# Reading a minibinder interface on an Mrr-like N-terminal domain

The surface this binder covers is a helical stretch of the target, together with the loop leading into it and the nearby start of the chain. It mixes hydrophobic, polar and charged side chains. The target is a restriction system protein Mrr-like N-terminal domain-containing protein from Actinomycetota, and the 94-residue minibinder faces it with its third and fourth helices.

Target sequence: MSRRDLVHILDALWTASGGRPNVGMSVSDLDIAIGRGRRDMRTPLNLQSLNEDGRAAPLPDGTWALTPAGIDWLKQDRELSDR

Starting binder: SSLSPSQRSILRAIRRFIAAARDKDKREEARRLGRAALEEMRRSPESDPDLFEFMELYFELLNKADPDNPKGRETIEKGIGYLERAVRRFEAEQ

Predicted starting complex, target first:
């Protein structure tokens, strides 16, 4: 479950950015995109995990964006899934 | 109050874990307490699935983060905030 949420967040960030770094998405918009409308606060905790992994990072405006490493990881993940 | 003995025991275990996680010198104790809390929750039929998932997510984050690095300390502290909110929500719903 937690791995699915992490990948789901990365996919949402990719969709919003066209696969580019430094294009941010708010936590609210991420919650909508991944189907979380609850008070659970899982998305902020998962974003901290992605930040620690170096796959997502906060921008100065408080939104969250893919890093180059996150983009590369998603490309690899998608390539493996296509098999 | 309205919490069962099993629920009170789980919350106590989580709070002991959080206290240890805040202390950079108690990393190994925090890991032990986190594992023990997760195991107790897994055994309990009264365990909340959402609280269990928050514990799992935070425990994984704690194991990744370097407490000797300022970024790692910030990650640990922010994660504690989210876990504490999950705990308070669970308590309010009982």
């Amino acid at each position: 479950m937690s791995r699915r949420d992490l990948v789901h967040i990365l996919d949402a960030l990719w969709t919003a950015s066209g696969g580019r770094p430094n294009v941010g998405m708010s936590v609210s918009d991420l919650d909508i995109a991944i189907g979380r409308g609850r008070r659970d606060m899982r998305t902020p905790l998962n974003l901290q995990s992605l930040n620690e992994d170096g796959r997502a990072a906060p921008l100065p405006d408080g939104t969250w964006a893919l890093t180059p490493a996150g983009i590369d990881w998603l490309k690899q993940d998608r390539e493996l899934s296509d098999r | 109050s309205s919490l069962s003995p099993s629920q009170r025991s789980i919350l106590r275990a989580i709070r002991r874990f959080i206290a240890a996680a805040r202390d950079k010198d108690k990393r190994e104790e925090a890991r032990r307490l986190g594992r023990a809390a997760l195991e107790e929750m897994r055994r309990s039929p009264e365990s909340d699935p959402d609280l269990f998932e928050f514990m799992e997510l935070y425990f994984e984050l704690l194991n990744k983060a370097d407490p000797d690095n300022p970024k790692g300390r910030e990650t640990i502290e922010k994660g504690i905030g989210y876990l504490e909110r999950a705990v308070r929500r669970f308590e309010a719903e009982q």

Every structure and binding effect here is computed rather than measured. Each trial mutates the binder and compares it with the baseline, the best design up to that point.

## Trial 1: F54→I + Y82→E

If the F54→I + Y82→E variant were made, would it lose grip on the target?

Prediction: Yes, its grip would loosen greatly. In the baseline, F54 on helix 3 rests against target D40, M41 and R42, while Y82 on helix 4 covers target M41 and P44. The variant cannot be placed reliably. A charge beside methionine and proline is plausibly costly, but this trial alone cannot separate the mutations.

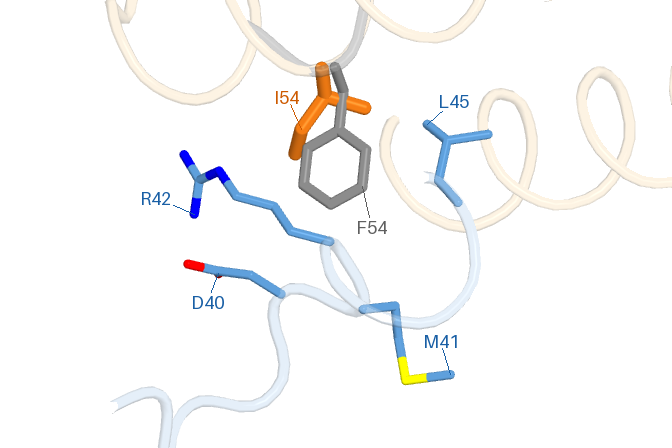
F54→I overlaid on the baseline pose, with the old side chain gray, the new one orange, and target D40, M41, R42 and L45 blue. The close-ups each come from a single predicted structure, whose polar contacts are dashed; a bond that most other predictions lack is treated as absent in the text.

## Trial 2: E53→F + F54→M

Would E53→F + F54→M compromise the binder's hold?

Prediction: Yes, probably severely. E53 on helix 3 touches target M1 and forms a salt bridge with target R42, which binder F54 also contacts. Phenylalanine cannot keep that charge pairing, which may be why no dependable pose emerges, though the methionine could contribute.

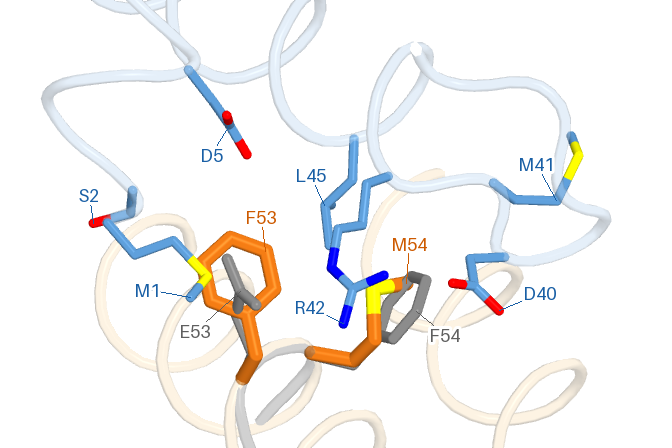
E53→F + F54→M overlaid on the baseline pose, near target M1, D5, M41 and R42.

## Trial 3: L57→Y

Does the L57→Y variant bind less well than the baseline?

Prediction: Yes, far less well. L57 on helix 3 meets target L45, leucine against leucine. The variant's position is uncertain, but a reasonable inference is that tyrosine's large ring and hydroxyl fit this spot poorly.

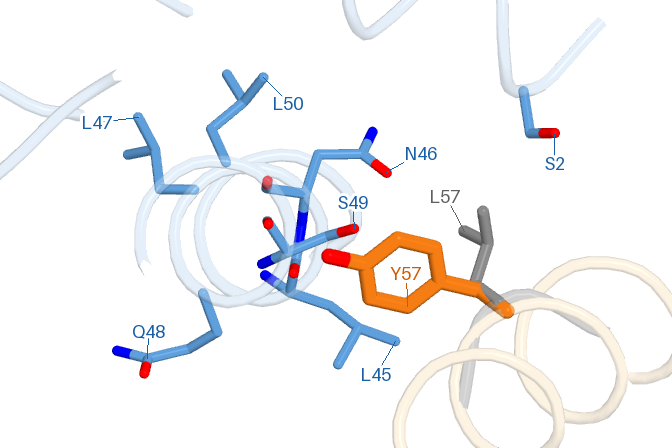
L57→Y overlaid on the baseline pose, near target S2, L45, N46 and S49.

## Trial 4: K64→M

Should we expect K64→M to boost binding?

Prediction: No, expect a steep decline. K64, at the end of helix 3, lies along target E52, hydrogen bonds to target S49 and forms a salt bridge with target D53. Methionine offers length without the charged amine, and no clear bound arrangement remains. Those polar contacts probably matter.

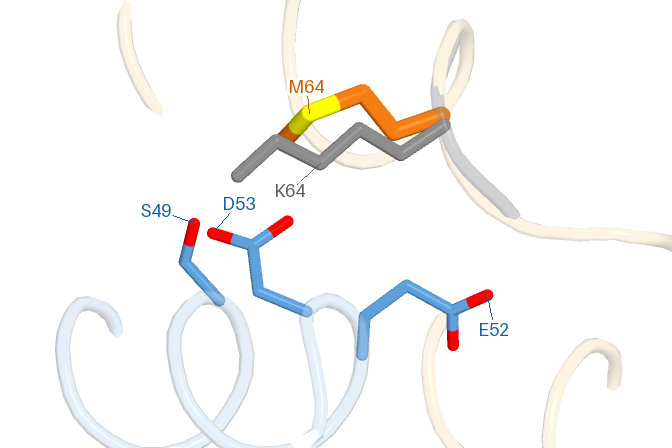
K64→M overlaid on the baseline pose, near target S49, E52 and D53.

## Trial 5: T75→I

Would a binder carrying T75→I lose grip?

Prediction: Yes, its grip would loosen sharply. T75 on helix 4 hydrogen bonds to target E52, which isoleucine's side chain cannot do. With no trustworthy pose for the variant, however, the contacts cannot tell us whether that bond or the added hydrophobic bulk is responsible.

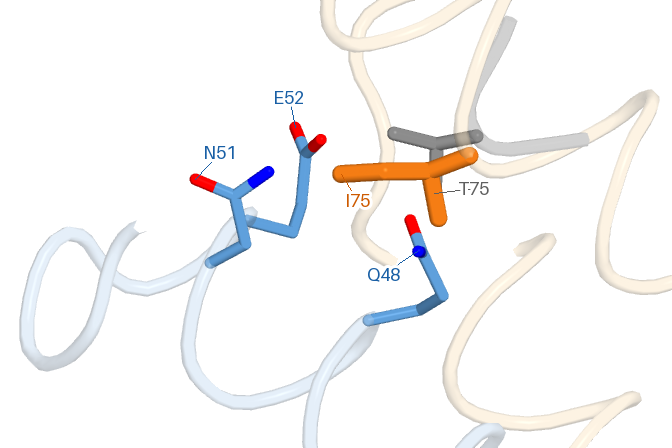
T75→I overlaid on the baseline pose, near target Q48, N51 and E52.

## Trial 6: L57→N

Is L57→N likely to compromise the hold?

Prediction: Yes, it likely weakens. Asparagine is near leucine in size but offers target L45 a polar amide, and the variant's placement is unsure. Hydrophobic character seems to count here as well as size.

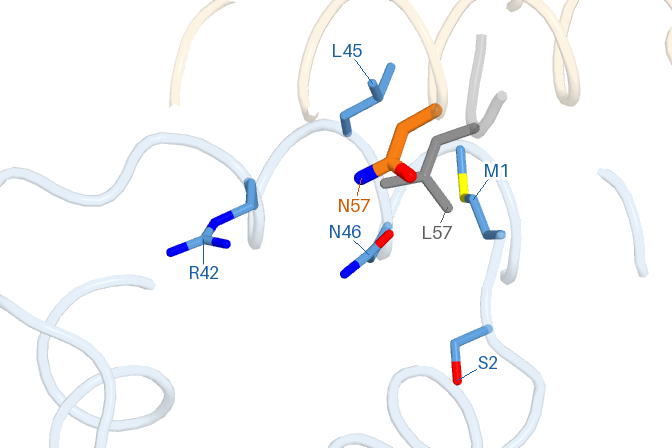
L57→N beside target S2, R42, L45 and N46.

## Trial 7: F54→I

With F54→I alone, does the design bind less well than the baseline?

Prediction: No, it binds far better, and becomes the baseline. I54 stays against target D40 and M41 but, in this model, gives up the ring's contact with target R42. The contacts do not explain the gain, though a compact branched side chain may seat more easily. Looking back, Y82→E now appears to be the damaging mutation in trial 1.

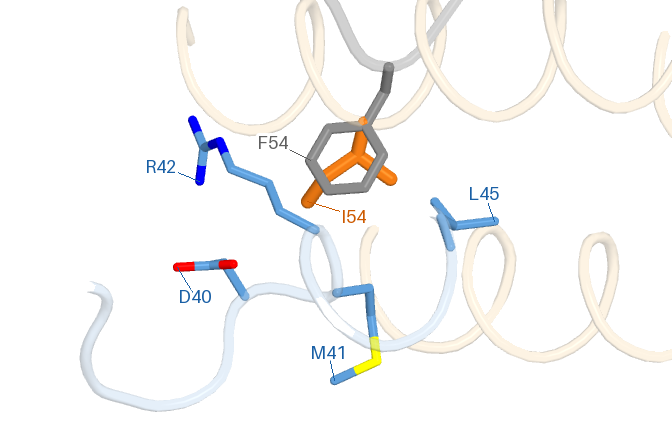
F54→I beside target D40, M41, R42 and L45.

## Trial 8: A65→V + R85→E

Should we expect a boost from A65→V + R85→E?

Prediction: Yes, a boost is likely, and both mutations join the baseline. Binder position 65, in the loop after helix 3, still touches target E52, and position 85 on helix 4 still touches target M41. Elsewhere, binder L57 reaches target S2, while binder T75 loses contact with target E52, so that hydrogen bond appears dispensable. Valine adds nonpolar surface and glutamate may suit the target's arginine-rich loop, but neither can be credited alone.

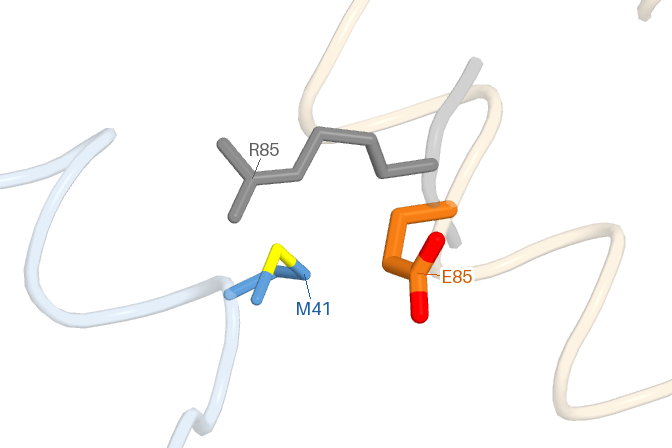
R85→E beside target M41.

## Trial 9: I54→R + L61→M

If we made I54→R + L61→M, would the binder lose grip?

Prediction: Yes, a great deal of it. In this baseline, I54 nestles against target M41 and R42, and L61, further along helix 3, against target Q48 and S49. The variant finds no convincing pose. Arginine may be repelled by target R42, although methionine's share of the loss is unknown.

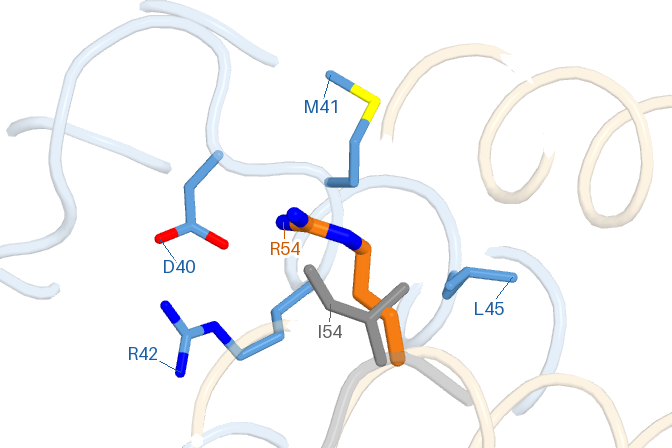
I54→R overlaid on the baseline pose, near target D40, M41, R42 and L45.

## Trial 10: R89→Q

Would R89→Q compromise the hold on the target?

Prediction: Unlikely; the hold would probably tighten, so Q89 is carried forward. R89 on helix 4 leans on target R39 and hydrogen bonds to its backbone. Glutamine keeps just the hydrogen bond. The benefit plausibly comes from making that bond without bringing positive charges together.

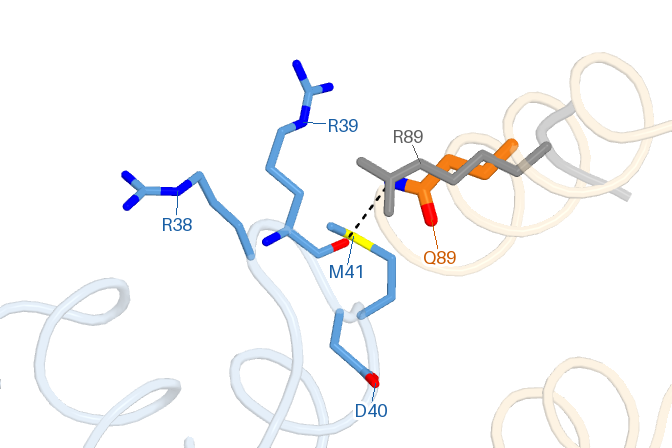
R89→Q beside target R38, R39, D40 and M41.

## Trial 11: E85→S

Does the E85→S variant bind less well than the baseline?

Prediction: Yes, far less well. In the current baseline, E85 forms a salt bridge with target R39 as well as touching target M41. Serine retains the methionine contact but loses the bridge, suggesting that the negative charge is what counts.

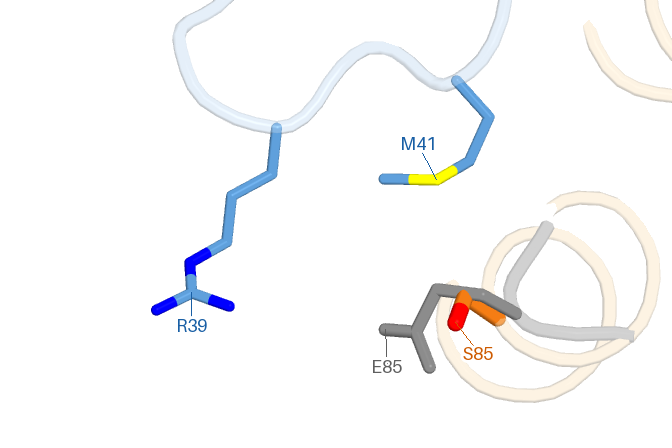
E85→S beside target R39 and M41.

## Trial 12: L57→S

Can we expect L57→S to boost binding?

Prediction: No, expect a decline. L57 now sits among target S2, R42, L45 and N46. Serine keeps only the L45 contact and a new hydrogen bond to N46. Binder E60 gains a hydrogen bond to target S2, but binder K64 loses its bond to target S49, and binder E53 approaches the like-charged target D5. The new polar contacts apparently do not repay these costs.

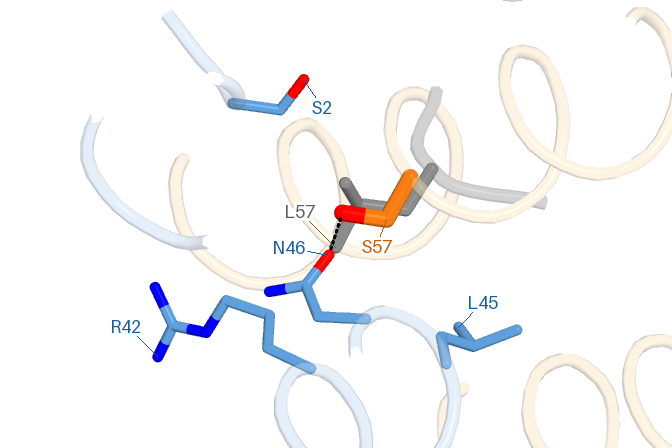
L57→S beside target S2, R42, L45 and N46.

## Trial 13: L61→A

Would an L61→A variant lose grip on the target?

Prediction: Yes, its grip would be much looser. L61 lies across target Q48 and S49, and with alanine the binding arrangement is unresolved. Even polar residues offer carbon surface to cover, and a methyl group is probably too short to reach it.

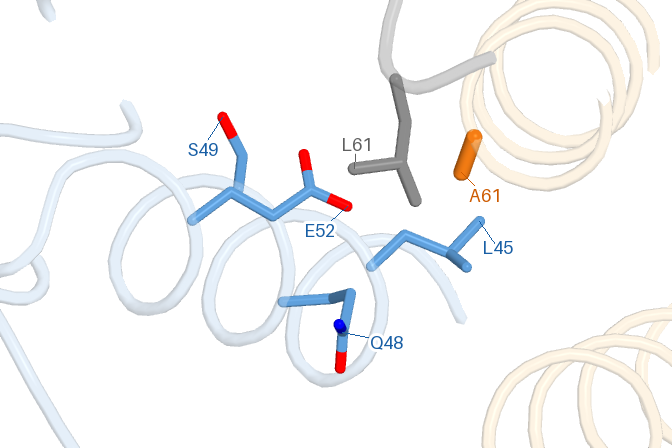
L61→A beside target L45, Q48, S49 and E52.

## Trial 14: E53→L + L61→T

Is E53→L + L61→T likely to compromise the hold?

Prediction: Yes, and heavily. Leucine cannot reproduce E53's salt bridge with target R42, and threonine has less reach than L61 toward target Q48 and S49. Either loss could explain the result, and there is no reliable pose to distinguish them.

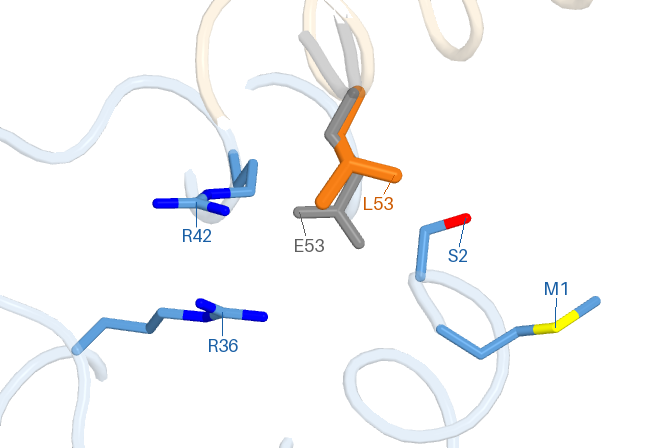
E53→L overlaid on the baseline pose, near target M1, S2, R36 and R42.

## Trial 15: Y82→H

Does the Y82→H variant bind less well than the baseline?

Prediction: Yes, much less well. Y82 now spans target M41, P44 and L45. Histidine's smaller, more polar ring presumably covers this hydrophobic patch poorly, though the variant's own contacts cannot be read with confidence.

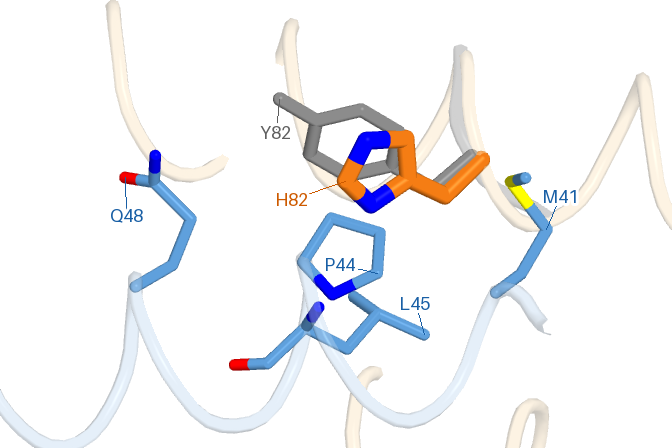
Y82→H overlaid on the baseline pose, near target M41, P44, L45 and Q48.

## Trial 16: L57→Q + K64→R

Should we expect L57→Q + K64→R to boost binding?

Prediction: No, expect a large decline. Q57 touches target M1 and R42 and hydrogen bonds to target N46, but leaves target S2 and L45. R64 keeps the contact with target E52 and the bridge to target D53, yet loses the bond to target S49. Binder E53 also nears the negative target D5. Either mutation, or both, may be responsible.

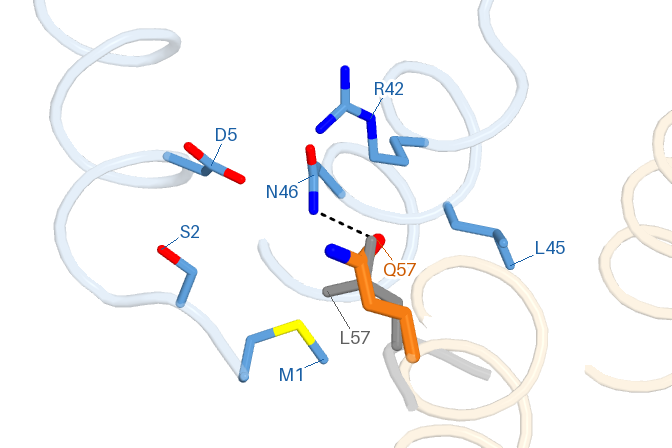
L57→Q beside target M1, S2, R42, L45 and N46.

## The design with F54→I + A65→V + R85→E + R89→Q

The best design of the series comes from trial 10. It is predicted to bind far better than the start, with a confidently modelled interface.

Final binder: SSLSPSQRSILRAIRRFIAAARDKDKREEARRLGRAALEEMRRSPESDPDLFEIMELYFELLNKVDPDNPKGRETIEKGIGYLEEAVRQFEAEQ

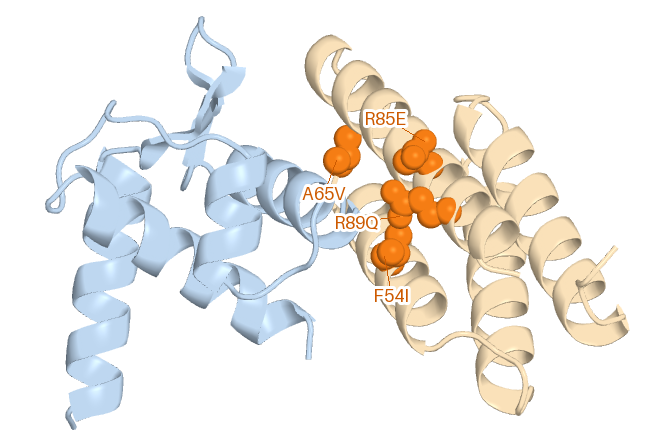
The whole final complex, with the target pale blue, the binder pale orange and the side chains that differ from the start as orange spheres.

## What does this target want from a binder?

The predictions favor a hydrophobic center with closely matched side chains. Binder I54 meets target M41 and R42, L57 and Y58 meet target L45, L61 covers target Q48 and S49, and Y82 spreads over target M41, P44 and L45.

Around that center, they favor complementary polar groups. Binder D50, which no trial varies, and E53 pair with target R42. Binder E85 pairs with target R39, while neutral Q89 bonds to that arginine's backbone. At the other end, binder K64 engages target S49 and D53, and V65 rests on target E52.

Single mutations argue against a bulky aromatic or polar side chain at binder position 57, and against alanine at 61, methionine at 64, isoleucine at 75, histidine at 82 and serine at 85. Paired mutations also cast doubt on glutamate at 82 and, less certainly, on arginine at 54 and hydrophobic residues at 53.